Interviewer: The target is the 1,2-dihydroxy-3-keto-5-methylthiopentene dioxygenase homolog from Ascarididae: MHAWQMERYACGDRRLPHHVFPPKILTPDQLHTLTGVVYYKVDIDDPNALKKRLSKVKSERNVSSSDIFQINSSFPDFEQKLEELYEPVVKDEDSVYLIMEGSAYYDVEKEEDDWIRINVEKGDLLVIPKGLPHRFTVTPKVHVFKNSSFTEKQ

The starting nanobody, numbered sequentially along its chain, is: QVKLQESGGGLVQPGESLTLSCAVSVRIDNFLLLGWYRQAPGKQREMVASIFFSGNANYLDSVKGRFTVSRDNTKNTVKLQMNSLKPEDTAIYYCNALSISILEAIDYWGQGTQVTVSS

Backbone model:
Amino acid sequence: MHAWQMERYACGDRRLPHHVFPPKILTPDQLHTLTGVVYYKVDIDDPNALKKRLSKVKSERNVSSSDIFQINSSFPDFEQKLEELYEPVVKDEDSVYLIMEGSAYYDVEKEEDDWIRINVEKGDLLVIPKGLPHRFTVTPKVHVFKNSSFTEKQ
Amino acid sequence: QVKLQESGGGLVQPGESLTLSCAVSVRIDNFLLLGWYRQAPGKQREMVASIFFSGNANYLDSVKGRFTVSRDNTKNTVKLQMNSLKPEDTAIYYCNALSISILEAIDYWGQGTQVTVSS
């Protein structure tokens, strides 16, 4: 997982890094302090490590619903779907995302027009707090992206 | 209900090959991991091979280069190609599927198929 300060008025391909110059990289602790976003690394290729890590995350939360999302660059509506997913959303509950395949950007708006870009890949788990505007796109190299999302509301 | 059914086990000579197959009663697209475990008499069940949704595979060190795991999402099957079989590969082989729901990892198991490599 890598996170950085975005330039305020990014132009061009939304899937470029769009970092400020010089790059301002954030540690997981700095990300949490600035935005409330929580990060966990999950070894999803090791079932025992996976079970232990998920049990810890679950002990901190009241999850009752889950969903699986997948997007594939070979589908004819791929670009239209990416446009829809880049529209910022604000949720009334925390959102937990576990990345299962591919790589993506989750952008969070810590202040009006002030975005942090979070690059996630397989084994990354993010918690985006309620009320924090966020948006999604995939990285340029991705062919298939898949995550699981988890929420408190049924 | 999710059901896993293994086939393809049997008795073989050292150096021979077998292909195990696992038929899954539901779509396998949404399982995190699919794989094969084995248990020899008096030993604990051990992971032999696993394959992630993306096709990335992991292997027990003693079978690397000899065994290949694969998945076929259209047929809802998982296969284990076992080449250069040795007497120490003798075991019951179990198909396994792992899913994640509500931040919990859930295992499903088949009934097992016997593989015997004569000494």

Designer: Every structure and outcome here is a computed prediction, with no experimental check.

Interviewer: The first step combines p.Phe53Tyr, p.Leu103Val and p.Asp107Glu in the binder. What do the original residues touch?

Designer: Phe53 in CDR2 rests against target Glu101 and Lys146. In CDR3, Leu103 sits among target Val57, Lys58, Val63 and Phe150, and Asp107 forms a salt bridge with target Lys51. The combination is computed to be unfavorable, so the starting design remains the incumbent. The variant has no reliable placement on the target, and no single mutation can be blamed.

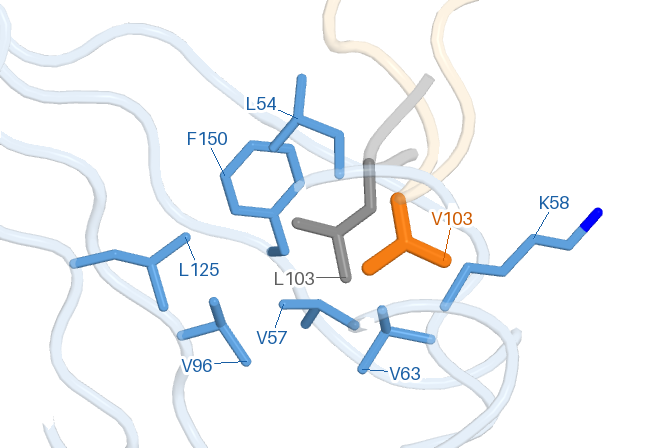
The p.Leu103Val site, with the old side chain gray, the new one orange, and target residues including Val57, Val63 and Phe150 blue. In every panel, a dashed line is a polar contact in that particular model; the text counts only contacts that most of the models share.

Interviewer: What about p.Phe53Leu, p.Leu98Ile and p.Ile102Leu?

Designer: Phe53 again starts against target Glu101 and Lys146. In CDR3, Leu98 touches target Pro47, while Ile102 lies along target Val63, Ser64 and Ser65, its backbone hydrogen-bonded to Lys58. This set is computed to be favorable and becomes the incumbent. Those contacts persist, and the Leu102 backbone adds a bond to target Ser66. Binder Ile100 and Leu103 reach target Leu98 and Arg61 respectively, while binder Asn30 leaves target Ile68. CDR3 may be better seated, but the credit belongs to the set.

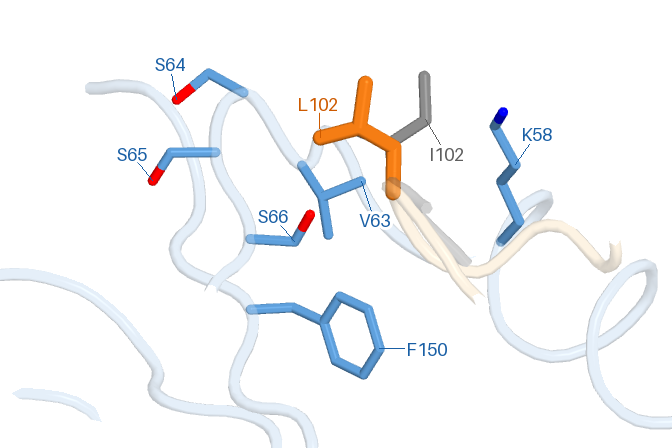
Mutation p.Ile102Leu beside target Lys58 and Val63 through Ser66.

Interviewer: How does p.Leu103Glu fare?

Designer: Binder Leu103 is nestled among target Val57, Lys58, Arg61, Val63 and Phe150. Glutamate there is computed to be strongly unfavorable and is dropped. No dependable binding arrangement emerges. Despite the nearby positive charges, this pocket is largely hydrophobic, and burying a carboxylate in it is probably costly.

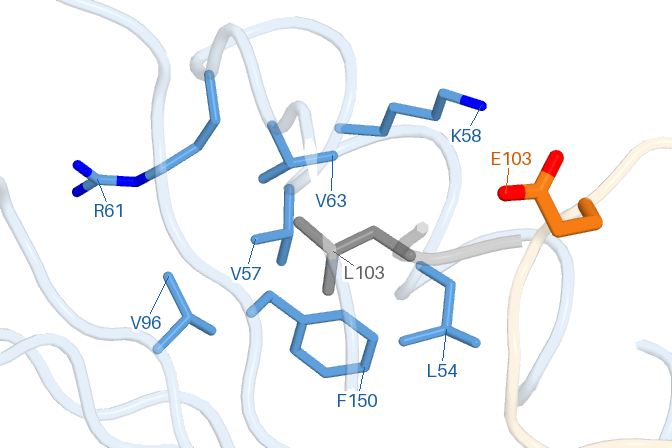
Mutation p.Leu103Glu overlaid on the incumbent's pose, with target Val57, Lys58, Arg61 and Phe150.

Interviewer: And p.Leu32Val, in CDR1?

Designer: Leu32 contacts target Ile44, Leu50 and Met100. The smaller residue is computed to be favorable, giving a new incumbent. Val32 keeps only Ile44 in this model. Binder Leu53 trades target Lys146 for Met100, binder Phe52 leaves target Ile44, and binder Ile100 leaves target Leu98. A compact side chain may let the loops settle more comfortably, though the contacts don't explain the gain.

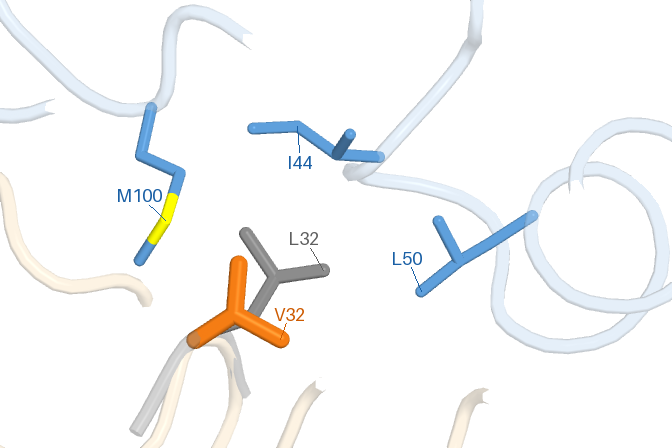
Mutation p.Leu32Val with target Ile44, Leu50 and Met100.

Interviewer: What does p.Leu102His do?

Designer: Binder Leu102 runs along target Val63, Ser64 and Ser65, with backbone hydrogen bonds to Lys58 and Ser66. The step is computed to be about neutral, so leucine stays. Histidine covers the same stretch plus Ser66 and keeps the Ser66 bond, but the Lys58 bond goes, as does the bond from binder Ser101 to target Ser66. This serine-rich surface seems to accept polar and nonpolar side chains alike.

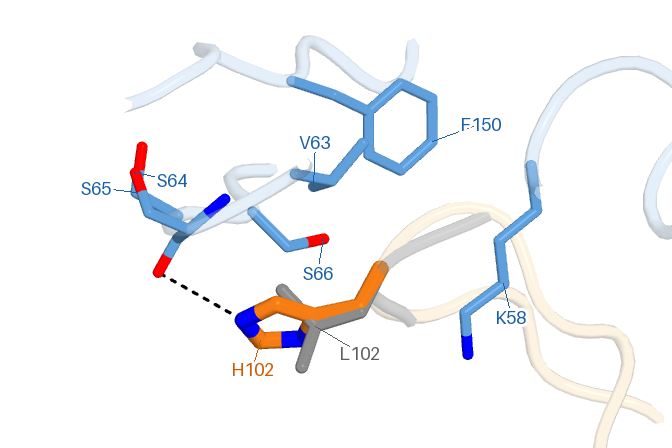
Mutation p.Leu102His near target Lys58 and Val63 through Ser66.

Interviewer: In CDR2, what comes of p.Leu53Ile?

Designer: Leu53 leans on target Met100. Exchanging it for its isomer is computed to make little difference, and the incumbent stands. Ile53 meets target Lys146 instead, plausibly swapping one modest contact for another.

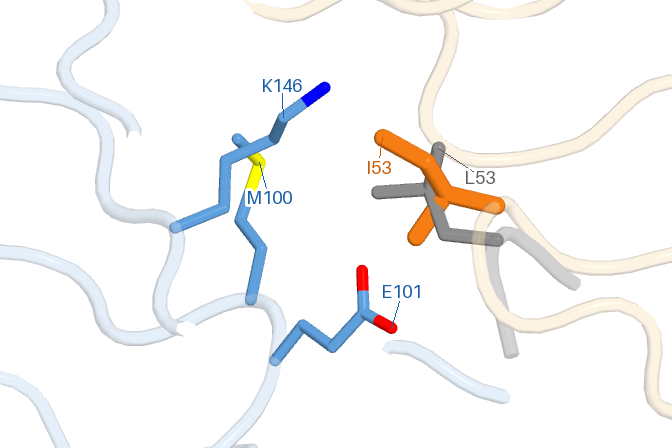
Mutation p.Leu53Ile with target Met100, Glu101 and Lys146.

Interviewer: The next step is p.Leu103Ser. What happens?

Designer: Binder Leu103 occupies the pocket formed by target Val57, Lys58, Val63 and Phe150. Serine is computed to be highly unfavorable and is not kept. The binder can no longer be placed with confidence. Since serine is uncharged, charge alone is unlikely to explain the glutamate result; both mutations remove hydrophobic bulk that the pocket appears to need.

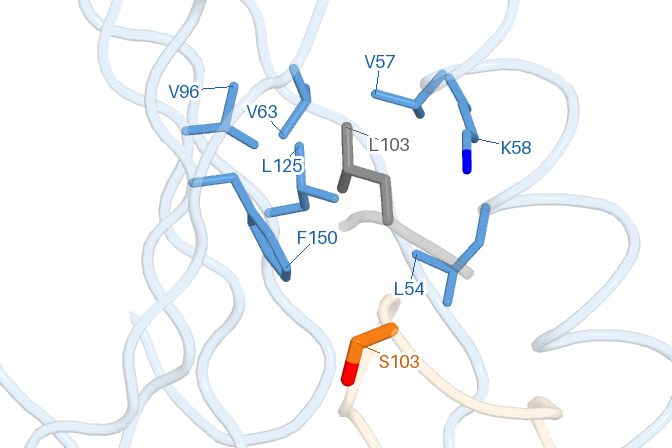
Mutation p.Leu103Ser superimposed on the incumbent's pose, among target Val57, Lys58, Val63 and Phe150.

Interviewer: What about p.Asn58Tyr?

Designer: Binder Asn58, in CDR2, only grazes target Asp45. The mutation is computed to be unfavorable, so asparagine remains. Tyrosine also just brushes Asp45, its ring finding no new partner, and the contacts offer no clear reason for the decline.

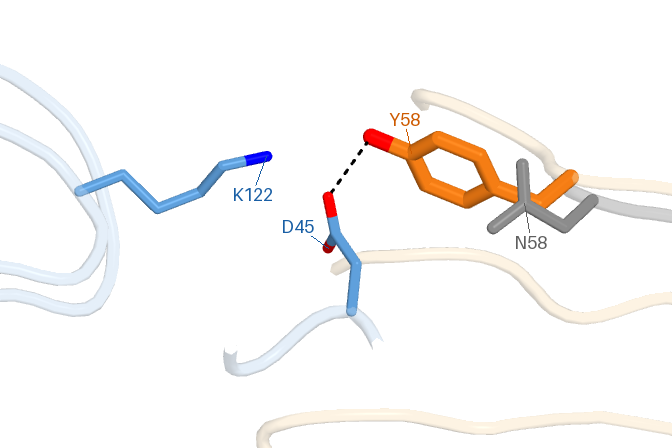
Mutation p.Asn58Tyr with target Asp45 and Lys122.

Interviewer: And p.Phe52His, in the same loop?

Designer: Phe52 rests on target Asp45. Histidine is computed to be strongly favorable, and this variant takes over as the incumbent. His52 contacts target Ile44, Asp45 and Lys122 and hydrogen-bonds to the backbone of Met100. Binder Asn30 gains a hydrogen bond to target Lys146, while binder Leu33 and Ser50 pick up target Asp45 and Pro47 respectively. Histidine probably suits this partly charged patch because it keeps a flat ring while adding nitrogens that can hydrogen-bond.

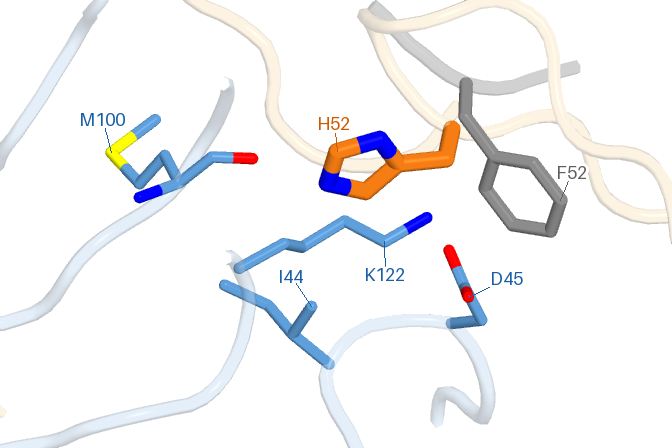
Mutation p.Phe52His among target Ile44, Asp45, Met100 and Lys122.

Interviewer: How does p.Ser54Gln compare with that?

Designer: Ser54, also in CDR2, touches target Glu101. The change is computed to be roughly neutral and isn't carried forward. Glutamine keeps that contact and bonds to the backbone of target Gly102, and binder Asn56 bonds to target Lys122. However, binder Asn30 loses target Ile68 and Lys146, and binder His52 loses target Ile44. The gains and losses may simply cancel.

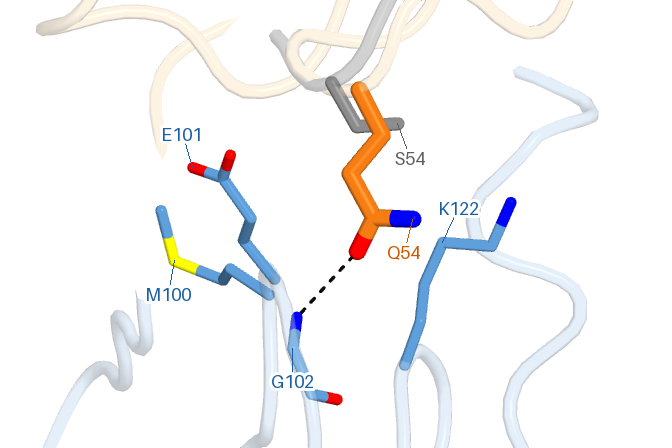
Mutation p.Ser54Gln with target Met100, Glu101, Gly102 and Lys122.

Interviewer: What follows from p.Ile100Leu, p.Leu102Pro and p.Asp107Trp, all in CDR3?

Designer: Ile100 sits against target Leu50, Leu54 and Phe150. Leu102 follows target Val63 through Ser65, its backbone bonded to Lys58 and Ser66, and Asp107 pairs with target Lys51. Together the mutations are computed to be very unfavorable, leaving the incumbent in place. No trustworthy pose results. Proline cannot donate a backbone hydrogen bond, tryptophan cannot form the salt bridge, and leucine reshapes a hydrophobic contact, so any of them could contribute.

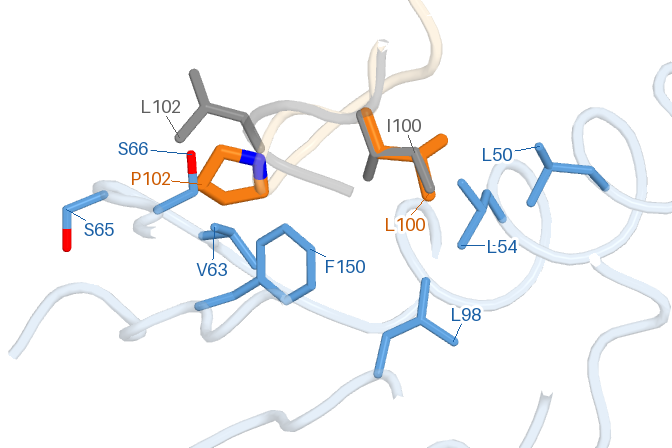
Mutations p.Leu102Pro and p.Ile100Leu overlaid on the incumbent's pose, with target Leu50, Leu54, Ser66 and Phe150.

Interviewer: What about p.His52Phe with p.Leu103Gln and p.Glu104Val?

Designer: Binder His52 contacts target Ile44, Asp45 and Lys122 and bonds to the Met100 backbone. Binder Leu103 fills its hydrophobic pocket, while its neighbor Glu104 only skims target Leu54 and Lys58. This step is computed to be strongly unfavorable and is discarded. The binder's position becomes uncertain. Undoing the histidine and making position 103 polar are both plausible causes, given the earlier single mutations; the valine's effect is unknown.

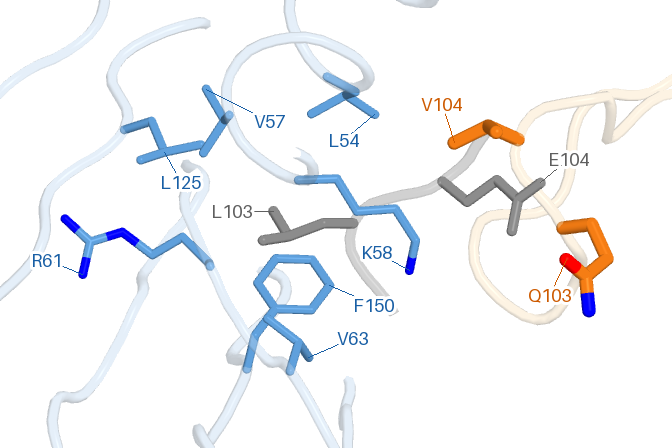
Mutations p.Leu103Gln and p.Glu104Val placed on the incumbent's pose, near target Leu54, Val57, Lys58 and Phe150.

Interviewer: Back in CDR1, how does p.Leu33Val turn out?

Designer: Leu33 lies against target Asp45 and Pro47. Shortening it is computed to be unfavorable by a wide margin, so leucine is retained. Val33 makes only glancing contact with target Ile44 and Pro47. Binder Asn30 loses target Ile68 and Lys146, and binder Ala105 loses target Leu50. Valine seems to fit this spot poorly, with effects that spread across the interface.

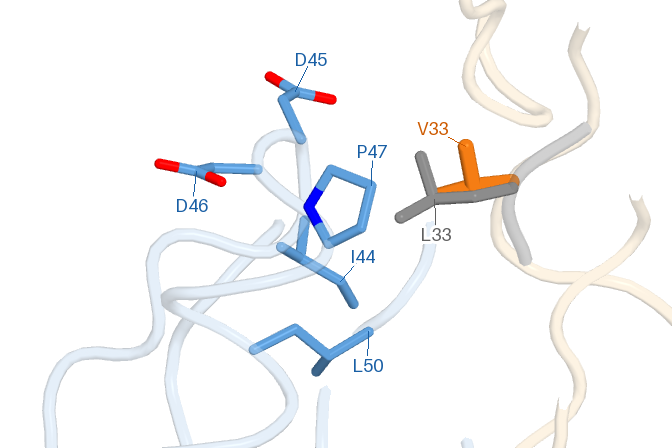
Mutation p.Leu33Val with target Ile44 through Pro47 and Leu50.

Interviewer: And the combination of p.Leu53Pro, p.Ser54Asn and p.Leu102Met?

Designer: In the incumbent, Leu53 touches target Met100, Glu101 and Lys146, Ser54 touches target Glu101, and Leu102 lines target Val63 through Ser65. The set is computed to be unfavorable and is left behind. Met102 preserves leucine's packing and backbone bonds, and binder Ile100 gains target Leu98. But Pro53 scarcely reaches Glu101, and Asn54 has no stable partner. Binder His52 loses target Ile44 and the Met100 bond, and binder Ser50 loses target Pro47. That suggests a disturbed CDR2, although no mutation is isolated.

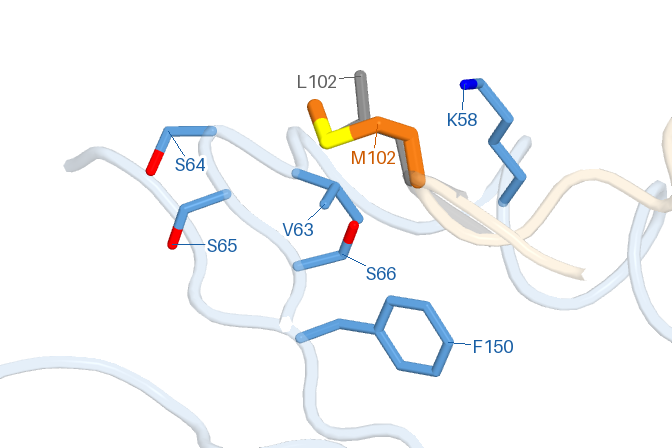
Mutation p.Leu102Met alongside target Lys58 and Val63 through Ser66.

Interviewer: What does p.Leu33Phe give?

Designer: Binder Leu33 again starts on target Asp45 and Pro47. The larger residue is computed to be highly unfavorable, and the incumbent holds. Phe33 spreads over target Ile44, Asp45, Asp46, Pro47 and Leu50, while binder Val32 and Leu103 gain target Leu50 and Arg61 respectively. Yet binder Ser50 and Ile98 lose target Pro47, and binder His52 loses its bond to target Met100. The ring probably crowds its neighbors; taken with valine, this suggests a need for leucine's size and shape.

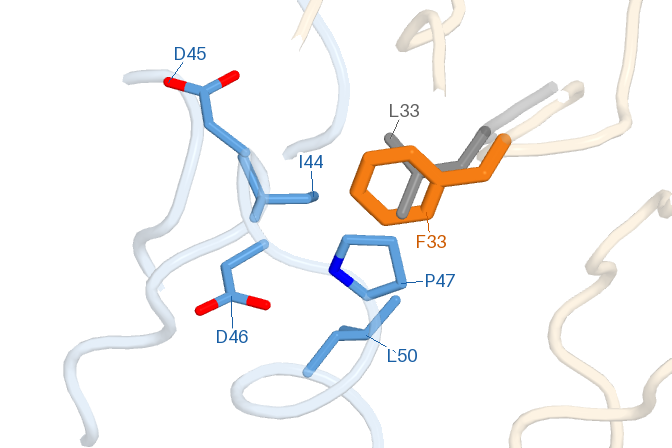
Mutation p.Leu33Phe beside target Ile44 through Pro47 and Leu50.

Interviewer: How do p.His52Ala, p.Ile98Asp and p.Leu103Gln fare together?

Designer: Binder His52 bonds to target Met100 beside Ile44, Asp45 and Lys122. Binder Ile98 touches target Pro47, and binder Leu103 meets target Val57, Lys58, Val63 and Phe150. Replacing them is computed to be very unfavorable, so none of the mutations is kept. No convincing complex is predicted. Removing the hydrogen-bonding ring and making nonpolar contacts polar could each hurt, but their shares can't be separated.

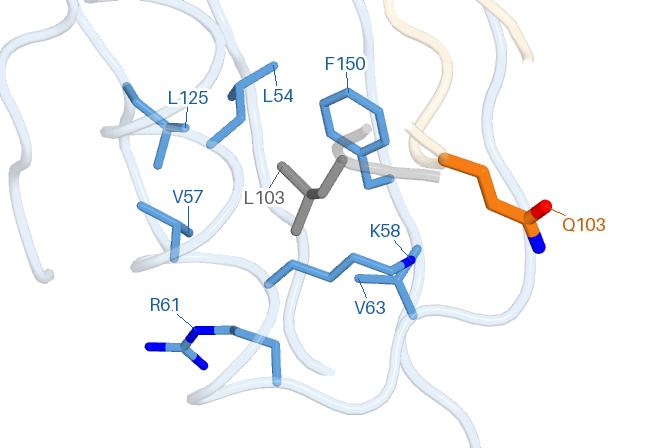
Mutation p.Leu103Gln overlaid on the incumbent's pose, with target Val57, Lys58, Val63 and Phe150.

Interviewer: Which design is best overall?

Designer: The one carrying p.Leu32Val, p.Phe52His, p.Phe53Leu, p.Leu98Ile and p.Ile102Leu. It is computed to be far more favorable than the start, with a confidently predicted interface. Its sequence is: QVKLQESGGGLVQPGESLTLSCAVSVRIDNFVLLGWYRQAPGKQREMVASIHLSGNANYLDSVKGRFTVSRDNTKNTVKLQMNSLKPEDTAIYYCNAISISLLEAIDYWGQGTQVTVSS

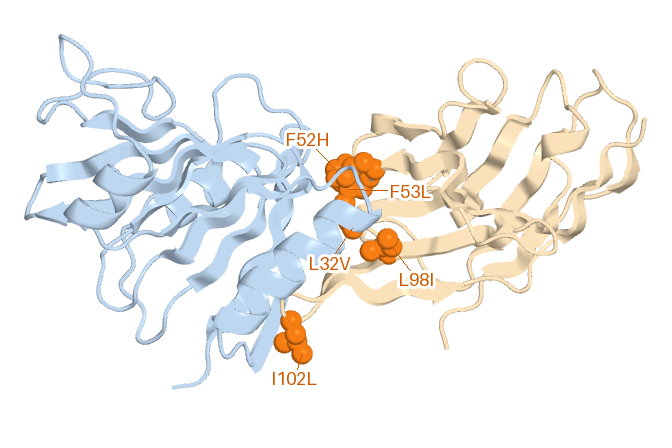
The whole final complex, with the target pale blue, the binder pale orange and side chains that differ from the start as orange spheres.

Interviewer: So what does this target want from a binder?

Designer: The predictions favor a hydrophobic CDR3, with Leu103 among target Val57, Lys58, Val63 and Phe150, and Ile100 against target Leu50, Leu54 and Phe150. Binder position 102 bonds through its backbone to target Ser66 and accepts leucine or histidine. Binder Asp107 pairs with target Lys51, though neither it nor Ile100 is ever changed alone.

In the other loops, they favor histidine at 52, bonded to the backbone of target Met100, leucine at 33 against target Asp45 and Pro47, and a compact valine at 32. There is some latitude nearby, with leucine or isoleucine at 53 and serine or glutamine at 54.

They argue against polar or charged residues at binder position 103, valine or phenylalanine at 33, and tyrosine at 58. Proline at 53 or 102 is suspect, but appears only alongside other mutations. Extra contacts are no guarantee of better predicted binding, especially when they displace existing ones.